Substitutions in a minibinder against a Pleosporales RmlC-like cupin

The site on this RmlC-like cupin from Pleosporales posed a problem of mixed chemistry. It consisted largely of loops, in which serine and threonine hydroxyls and exposed backbone lay among proline and aromatic rings. A binder had to cover the nonpolar patches while replacing the hydrogen bonds that the polar groups would otherwise make with water. All structures and binding outcomes described here were computed predictions, and none came from an assay.

Target sequence: MARPIVLSARAIQNMPEESFPSTTPGGNVTWRTLLSSPSTPSTALTTGLARCAAQGGQLKCHRHSHPEIYYIVSGQGVVSIKGVERAVGKGDVVFIPGDAVHGVRNDDEGEELVWLYVFAADGFGEVVYQFCGEGAGKARL

Starting binder, 67 residues: GEESERNLEPEIKARDRLIEEAEKLLKEAGDEERLKAFEQAKKESDEKGKSNYGYRNYFANIIRELR

The two are predicted to dock like this:
Amino acid sequence: MARPIVLSARAIQNMPEESFPSTTPGGNVTWRTLLSSPSTPSTALTTGLARCAAQGGQLKCHRHSHPEIYYIVSGQGVVSIKGVERAVGKGDVVFIPGDAVHGVRNDDEGEELVWLYVFAADGFGEVVYQFCGEGAGKARL
Amino acid sequence: GEESERNLEPEIKARDRLIEEAEKLLKEAGDEERLKAFEQAKKESDEKGKSNYGYRNYFANIIRELR
Repeated sequence: MARPIVLSARAIQNMPEESFPSTTPGGNVTWRTLLSSPSTPSTALTTGLARCAAQGGQLKCHRHSHPEIYYIVSGQGVVSIKGVERAVGKGDVVFIPGDAVHGVRNDDEGEELVWLYVFAADGFGEVVYQFCGEGAGKARL
Repeated sequence: GEESERNLEPEIKARDRLIEEAEKLLKEAGDEERLKAFEQAKKESDEKGKSNYGYRNYFANIIRELR
């Protein structure tokens, strides 16, 4: 049975920042995993806070079987879903169906793009990212 | 309280298990190029944080593809 959890903003700021390996075509997005089994008690939901830096910060094209929601916390950028690009900004909600190819791009000159992501999964380890296209990541596997 | 916050030890153990299995599968496949990339990723994971899911996803994908 899941237990109630509150993570303070201060605790979140002290969490390790995460990124994809240099050999993977995931882009330069970074994130902090907030709730995920096993690091937190089972929650049936996995959530984190992702960011793309200004001037081309990017989560490159990928898919995964779990559907996902974004809530845009701050900044503005572009989300591509199934080949259709849409501008997003603070306060917007994005729903990404399972297996839909998607990516995120921040071309703003000075402001970071920050979003909360949520998966219907007990832990982030259940979510497998498959990156698009022909690239170094594909060649390595 | 503090007990309701994050505990990273299970994450690190899960990563270590994936590394062990991925290494085994890569050695059985005999792919030198993939082994070199794997060793680099393992080094990066050790340096950048053992709870980092970006690296965990990389190791899990090796297992899924070779199993």

In the starting model, the binder's N-terminal loop and first helix lay against target Pro38 and Ser39, and its second helix reached target Ser22. Its third helix ran past target Phe20, Pro21, Phe124 and Tyr129. Each mutant was made from the working design, meaning the best binder up to that point, and was compared with it. Only substitutions from mutants predicted to bind better were carried forward.

1. For asparagine 52 to tyrosine, predicted binding weakened relative to the working design. The asparagine, in the loop before the third helix, had rested against target Glu18 and hydrogen-bonded to the backbone of target Ser19. The mutant could not be placed reliably on the target, so a poor fit of the larger ring was only a possible explanation.

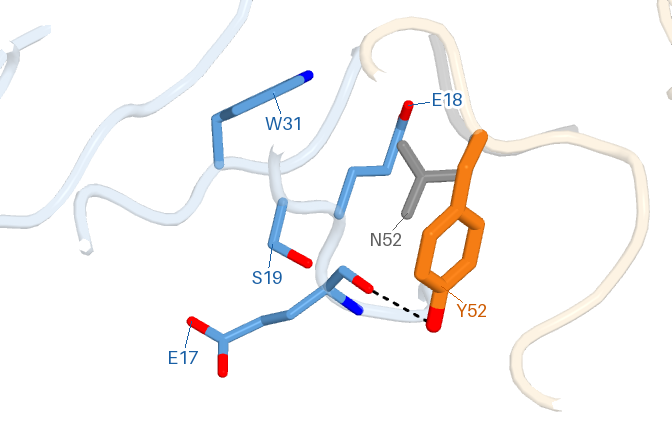
Asparagine 52 to tyrosine, with the old side chain gray, the new one orange and target Glu17, Glu18, Ser19 and Trp31 blue. Only one of the repeated predictions is pictured each time, with dashes for its possible hydrogen bonds; some don't hold up in repeat predictions, and the text doesn't count them.

2. With glutamate 11 to aspartate, predicted binding held steady. This first-helix residue kept its contact with target Pro38 but lost both its packing against target Ser39 and its hydrogen bond to that backbone. Elsewhere, binder Glu2 gained a hydrogen bond to target Ser8, and binder Arg34 approached the similarly charged target Arg140. The shorter acid appeared adequate.

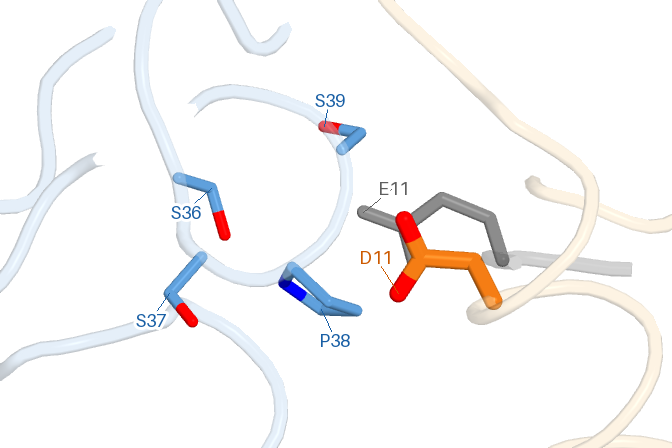
Glutamate 11 to aspartate, beside target Ser36, Ser37, Pro38 and Ser39.

3. The next model carried glutamate 11 to arginine, which appeared to impair binding. Arginine hydrogen-bonded to target Ser39 but no longer lay against target Pro38, and the backbone hydrogen bond between binder Asn7 and target Ser39 disappeared. The long, positive side chain may have disturbed how the binder sat on this loop.

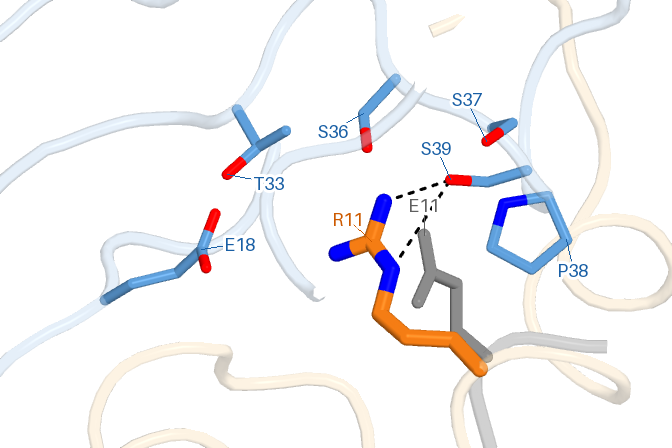
Glutamate 11 to arginine, with target Glu18, Thr33, Pro38 and Ser39.

4. Against the target, the arginine 56 to glutamine mutant was predicted to perform on a par with the working design. This third-helix arginine had only grazed target Gly125, and glutamine made no lasting contact. Hydrogen bonds from binder Asn7 to target Ser39 and from binder Asn61 to target Tyr129 were also lost, without evident cost.

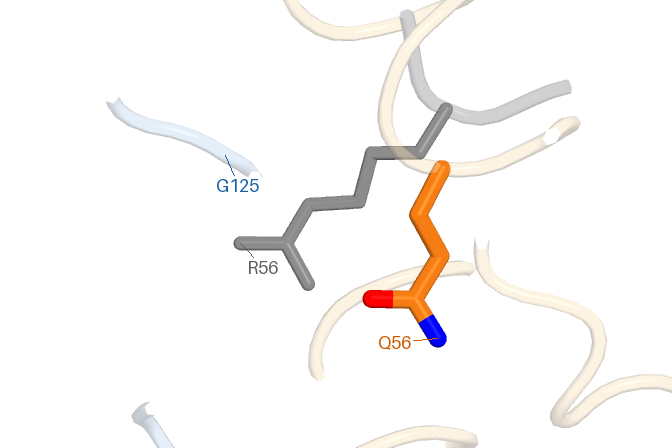
Arginine 56 to glutamine, near target Gly125.

5. For asparagine 7 to histidine together with glycine 54 to phenylalanine, predicted binding was sharply down. The loop asparagine had shared a backbone hydrogen bond with target Ser39, while the third-helix glycine had lain just within reach of target Ser19, Phe20, Pro21 and Trp31. No dependable arrangement of the complex emerged. Crowding by the phenyl ring was plausible, but the two substitutions were not separated.

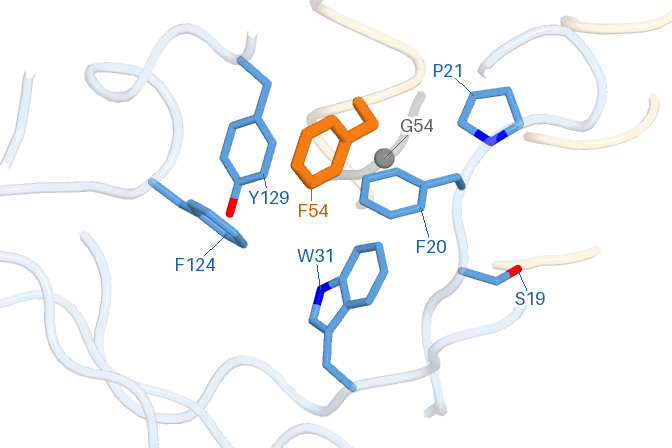
Glycine 54 to phenylalanine, among target Ser19, Phe20, Pro21 and Trp31.

6. Arginine 6 to leucine, combined with arginine 64 to phenylalanine, weakened predicted binding. In the N-terminal loop, binder Arg6 had contacted target Met15 and Thr40 and hydrogen-bonded to target Ser39 and the Thr33 backbone, whereas leucine merely brushed target Thr40. Third-helix position 64 stayed at the fringe of target Val128 and Gln130. Binder Asn7 and Asn57 also lost hydrogen bonds to the target backbone. Neither substitution could be blamed alone.

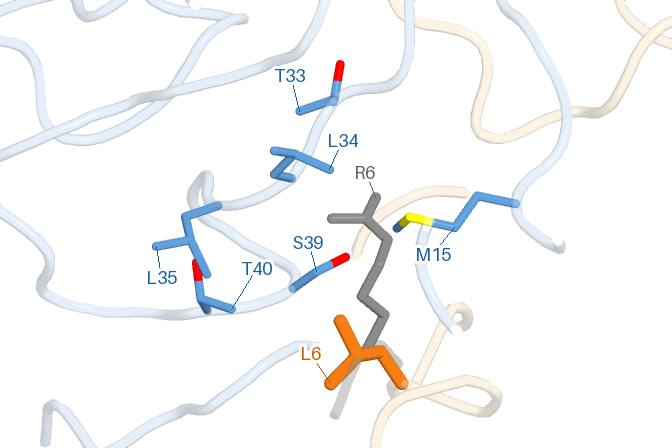
Arginine 6 to leucine, with target Met15, Thr33, Ser39 and Thr40.

7. With glutamate 5 to methionine, modelled binding stayed about the same. Both side chains, in the N-terminal loop, made only marginal contact with target Ser39, which suggested that charge mattered little here. A new hydrogen bond between binder Arg64 and target Gln130 brought no clear benefit.

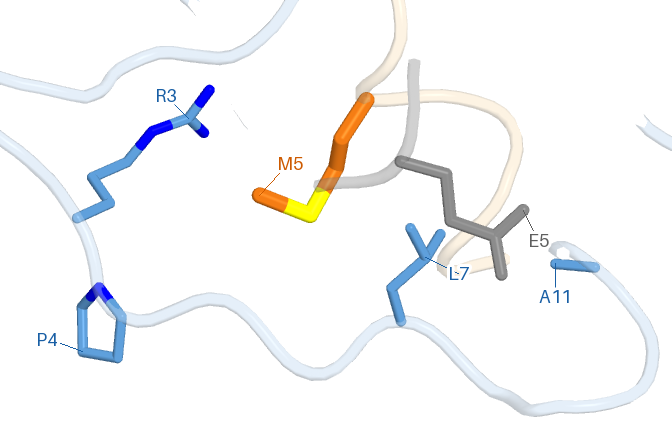
Glutamate 5 to methionine, with target Arg3, Pro4, Leu7 and Ala11.

8. Glutamate 11 to methionine was modelled next and appeared to leave binding unaffected. Methionine gave up the contacts with target Ser39 but, like aspartate, stayed against target Pro38. Across the substitutions at this position, covering the proline ring seemed to matter more than carrying a negative charge or bonding to the serine.

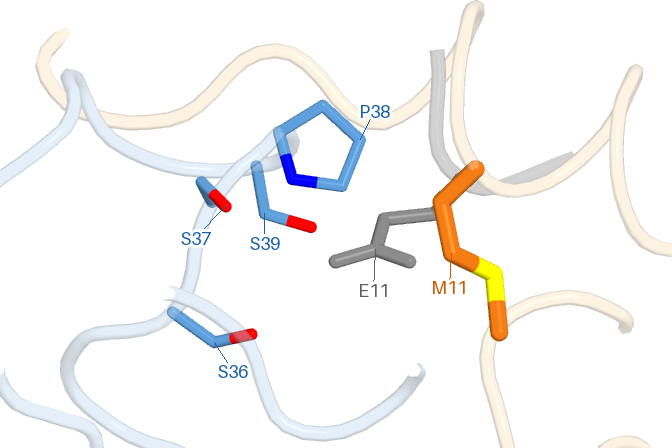
Glutamate 11 to methionine, beside target Ser36, Ser37, Pro38 and Ser39.

9. The arginine 6 to alanine mutant performed about as well as the working design in the prediction. Alanine shed the arginine's packing and hydrogen bonds, retaining only a light touch on target Ser39. A well-connected side chain thus appeared dispensable, and its removal alone was unlikely to explain the sixth mutant.

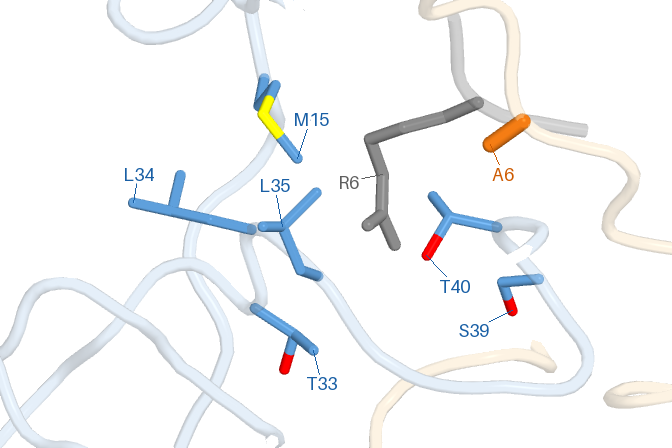
Arginine 6 to alanine, with target Met15, Thr33, Ser39 and Thr40.

10. For glutamate 65 to tryptophan, predicted binding was up. Near the end of the third helix, glutamate had scarcely reached target Leu141, whereas tryptophan lay against target Glu134. The broad indole probably offered this loop more surface, and it removed a negative charge near an acidic residue. Binder Ala41 gained contact with target Pro21, while binder Glu11 lost its packing against target Ser39. The substitution entered the working design.

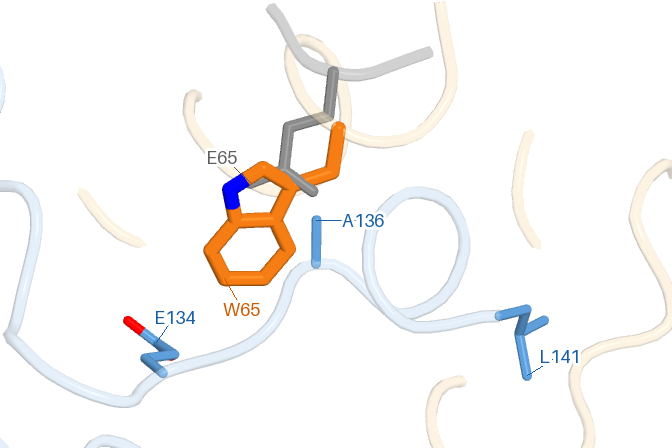
Glutamate 65 to tryptophan, with target Glu134, Ala136 and Leu141.

11. Leucine 8 to tyrosine, paired with isoleucine 63 to valine, improved predicted binding. In the N-terminal loop, leucine had only skimmed target Ser39, but tyrosine settled against both target Pro16 and Ser39. Third-helix position 63 had no persistent target contact in either form. The model also gained packing of binder Arg6 with target Met15 and binder Tyr58 with target Thr24, plus a hydrogen bond from binder Asn52 to the target Ser19 backbone. Aromatic rings pair well with proline, but the tyrosine's contribution was not isolated. Both substitutions were kept.

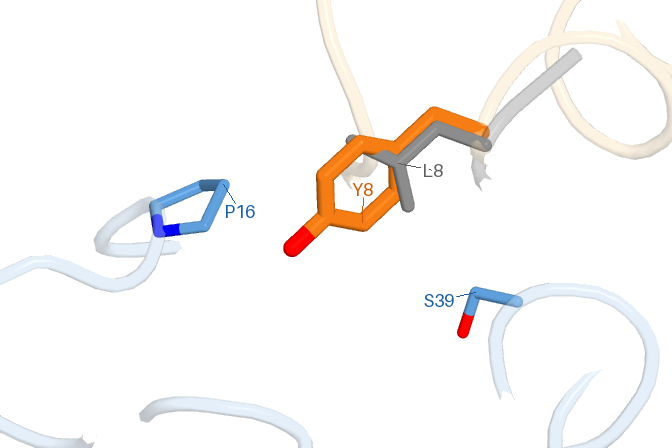
Leucine 8 to tyrosine, beside target Pro16 and Ser39.

12. With arginine 34 to threonine, computed binding weakened. This second-helix position lost a faint contact with target Gly135, and binder Arg64 came away from target Val128. Threonine's branched side chain is unfavorable in helices and may have unsettled this one, although the contacts gave little direct evidence.

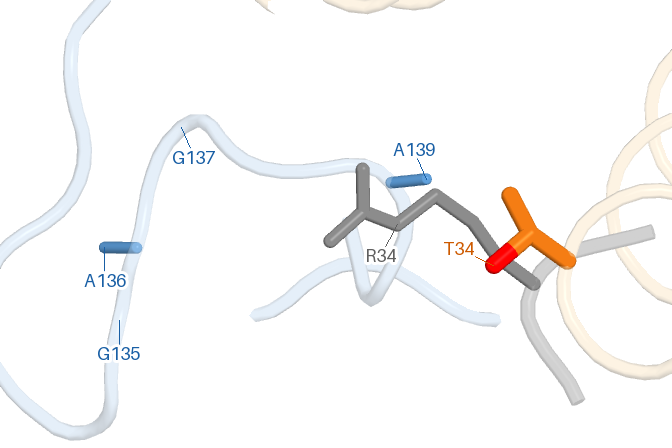
Arginine 34 to threonine, with target Gly135, Ala136, Gly137 and Ala139.

13. When glutamate 2 to arginine was modelled, binding appeared unaffected. Glutamate, near the binder's N-terminus, had hardly met target Arg3, and its replacement found no stable partner. Binder Arg34 drew near the positive target Arg140 without apparent penalty. Position 2 seemed too peripheral for a charge reversal to matter.

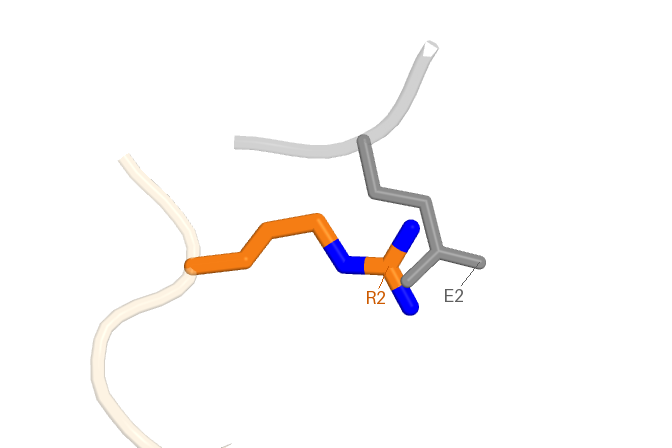
Glutamate 2 to arginine, with the old binder laid onto the new pose and no target residue close enough to draw.

14. The arginine 34 to glutamine mutant was predicted to match the working design. Like threonine, glutamine lost the slight contact with target Gly135, so that loss was unlikely to explain the threonine result. The difference was consistent with glutamine's greater ease in a helix.

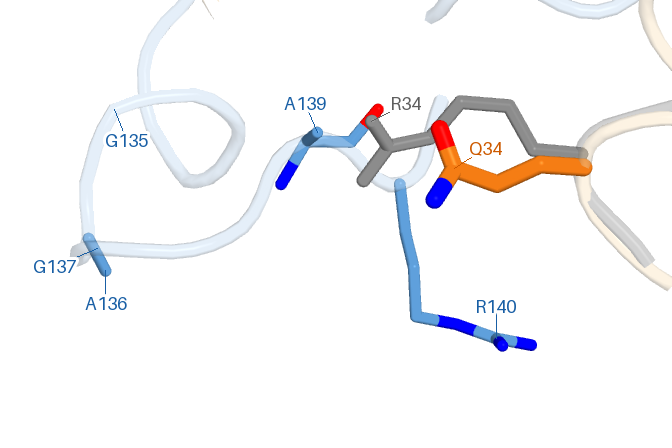
Arginine 34 to glutamine, with target Gly135, Ala136, Gly137, Ala139 and Arg140.

15. For proline 10 to threonine together with alanine 37 to arginine, predicted binding fell steeply. The first-helix proline had rested on target Pro38, and the second-helix alanine on target Thr23. Both contacts vanished, and the binder adopted a different pose. Compact nonpolar side chains may have suited these close approaches, but either substitution could have been responsible.

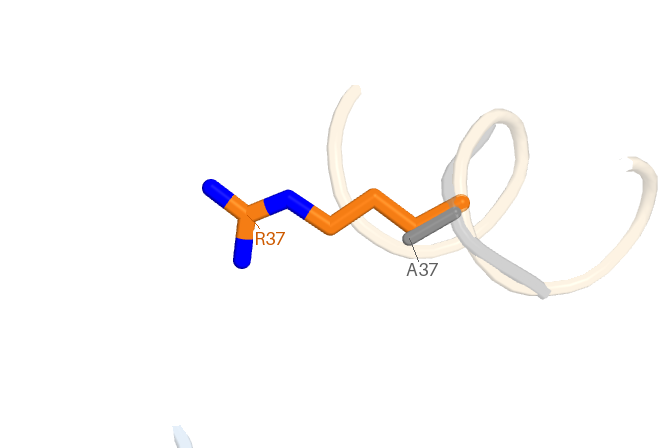
Alanine 37 to arginine, with the old binder laid onto the new pose and no target residue within drawing range.

16. Glycine 54 to alanine greatly weakened predicted binding. Alanine pressed against target Phe20 and Trp31, and new hydrogen bonds linked binder Arg34, Tyr53 and Asn57 to target Lys138, Ser39 and Val127, respectively. However, binder Tyr8, Ala41 and Tyr53 lost their respective packing against target Ser39, Pro21 and Gly125. Even a methyl group apparently pushed the surfaces out of register, an inference that also fitted the earlier mutant with phenylalanine here.

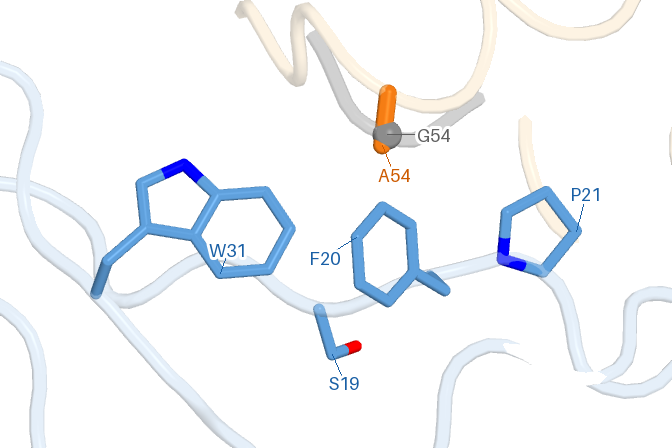
Glycine 54 to alanine, among target Ser19, Phe20, Pro21 and Trp31.

17. With asparagine 7 to glutamate, modelled binding weakened severely. In the working design, this loop asparagine had only lightly met target Pro38 and Ser39, and glutamate held neither. The binder shifted, with its Arg6 losing target Met15 and a hydrogen bond to the target Leu34 backbone, and its Tyr8 leaving target Pro16. Asparagine may have shaped the loop that presented these neighbors.

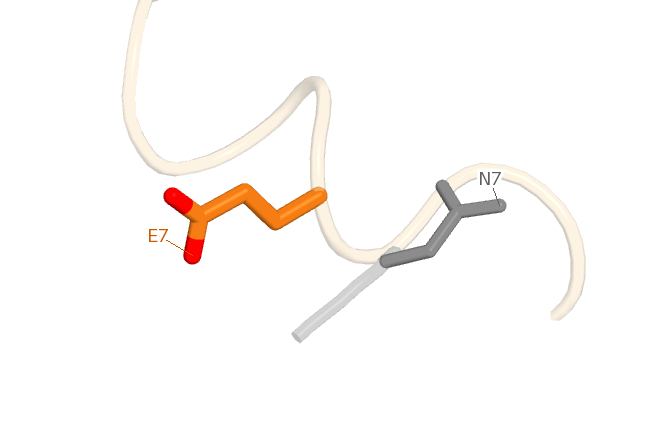
Asparagine 7 to glutamate, with the old binder laid onto the new pose and no target residue near enough to show.

18. The model with tyrosine 58 to glycine indicated greatly impaired binding. This third-helix tyrosine had covered target Pro21 and Thr24, and without it the binder's placement became uncertain. Glycine both removed the aromatic surface and could have loosened the helix, and these effects could not be distinguished.

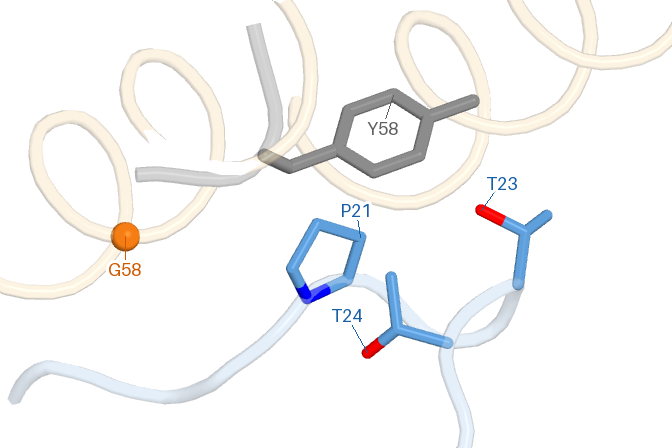
Tyrosine 58 to glycine, with the mutant laid onto the earlier design's pose beside target Pro21, Thr23 and Thr24.

19. Against the target, the arginine 15 to threonine mutant was predicted to perform better than the working design. Neither residue at this first-helix position made sustained contact with the target. Binder Glu11 regained packing against target Ser39, and binder Lys48 hydrogen-bonded to target Ser19, while binder Asn52 lost its bond to that residue's backbone. The effect was presumably indirect, and the contacts did not establish its cause. The substitution was retained.

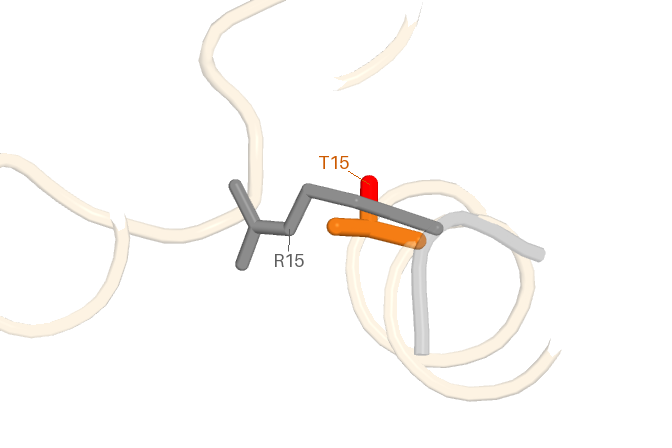
Arginine 15 to threonine, with no target residue close enough to draw.

The best design overall combined leucine 8 to tyrosine, arginine 15 to threonine, isoleucine 63 to valine and glutamate 65 to tryptophan. It was predicted to bind far better than the starting design, and its interface was modelled with confidence.

Final binder: GEESERNYEPEIKATDRLIEEAEKLLKEAGDEERLKAFEQAKKESDEKGKSNYGYRNYFANIVRWLR

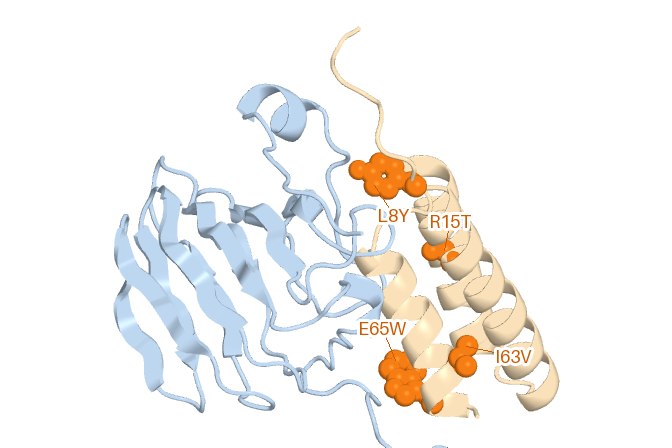
The whole final complex, with the target pale blue, the binder pale orange and the side chains that differ from the start as orange spheres.

The predictions favored a binder that laid aromatic rings against the target's loops and met exposed backbone with polar side chains. The third helix carried much of the final interface. Its Tyr53 contacted target Thr33, Phe124 and Gly125, its Tyr55 and Tyr58 covered target Pro21, and its Trp65 lay along target Glu134 to Ala136, hydrogen-bonding to the Gly135 backbone. Binder Asn57 and Asn61 bonded to the backbone of target Tyr129, and binder Glu44 to target Ser22. Of these binder positions, only 58 and 65 were tested by substitution.

Around that core, the models favored glycine at binder position 54, asparagine at 7 and 52, threonine at 15, and a side chain at 11 that stayed against target Pro38. Paired substitutions gave more tentative support to binder Tyr8, Pro10 and Ala37, while binder positions 2, 5, 6 and 56 each tolerated a replacement. In the binder, the predictions argued against added bulk at 54, glycine at 58, glutamate at 7, tyrosine at 52, arginine at 11 and threonine at 34. Overall, they favored adding aromatic surface at the edges of the site while preserving the close fit around target Phe20, Pro21 and Trp31.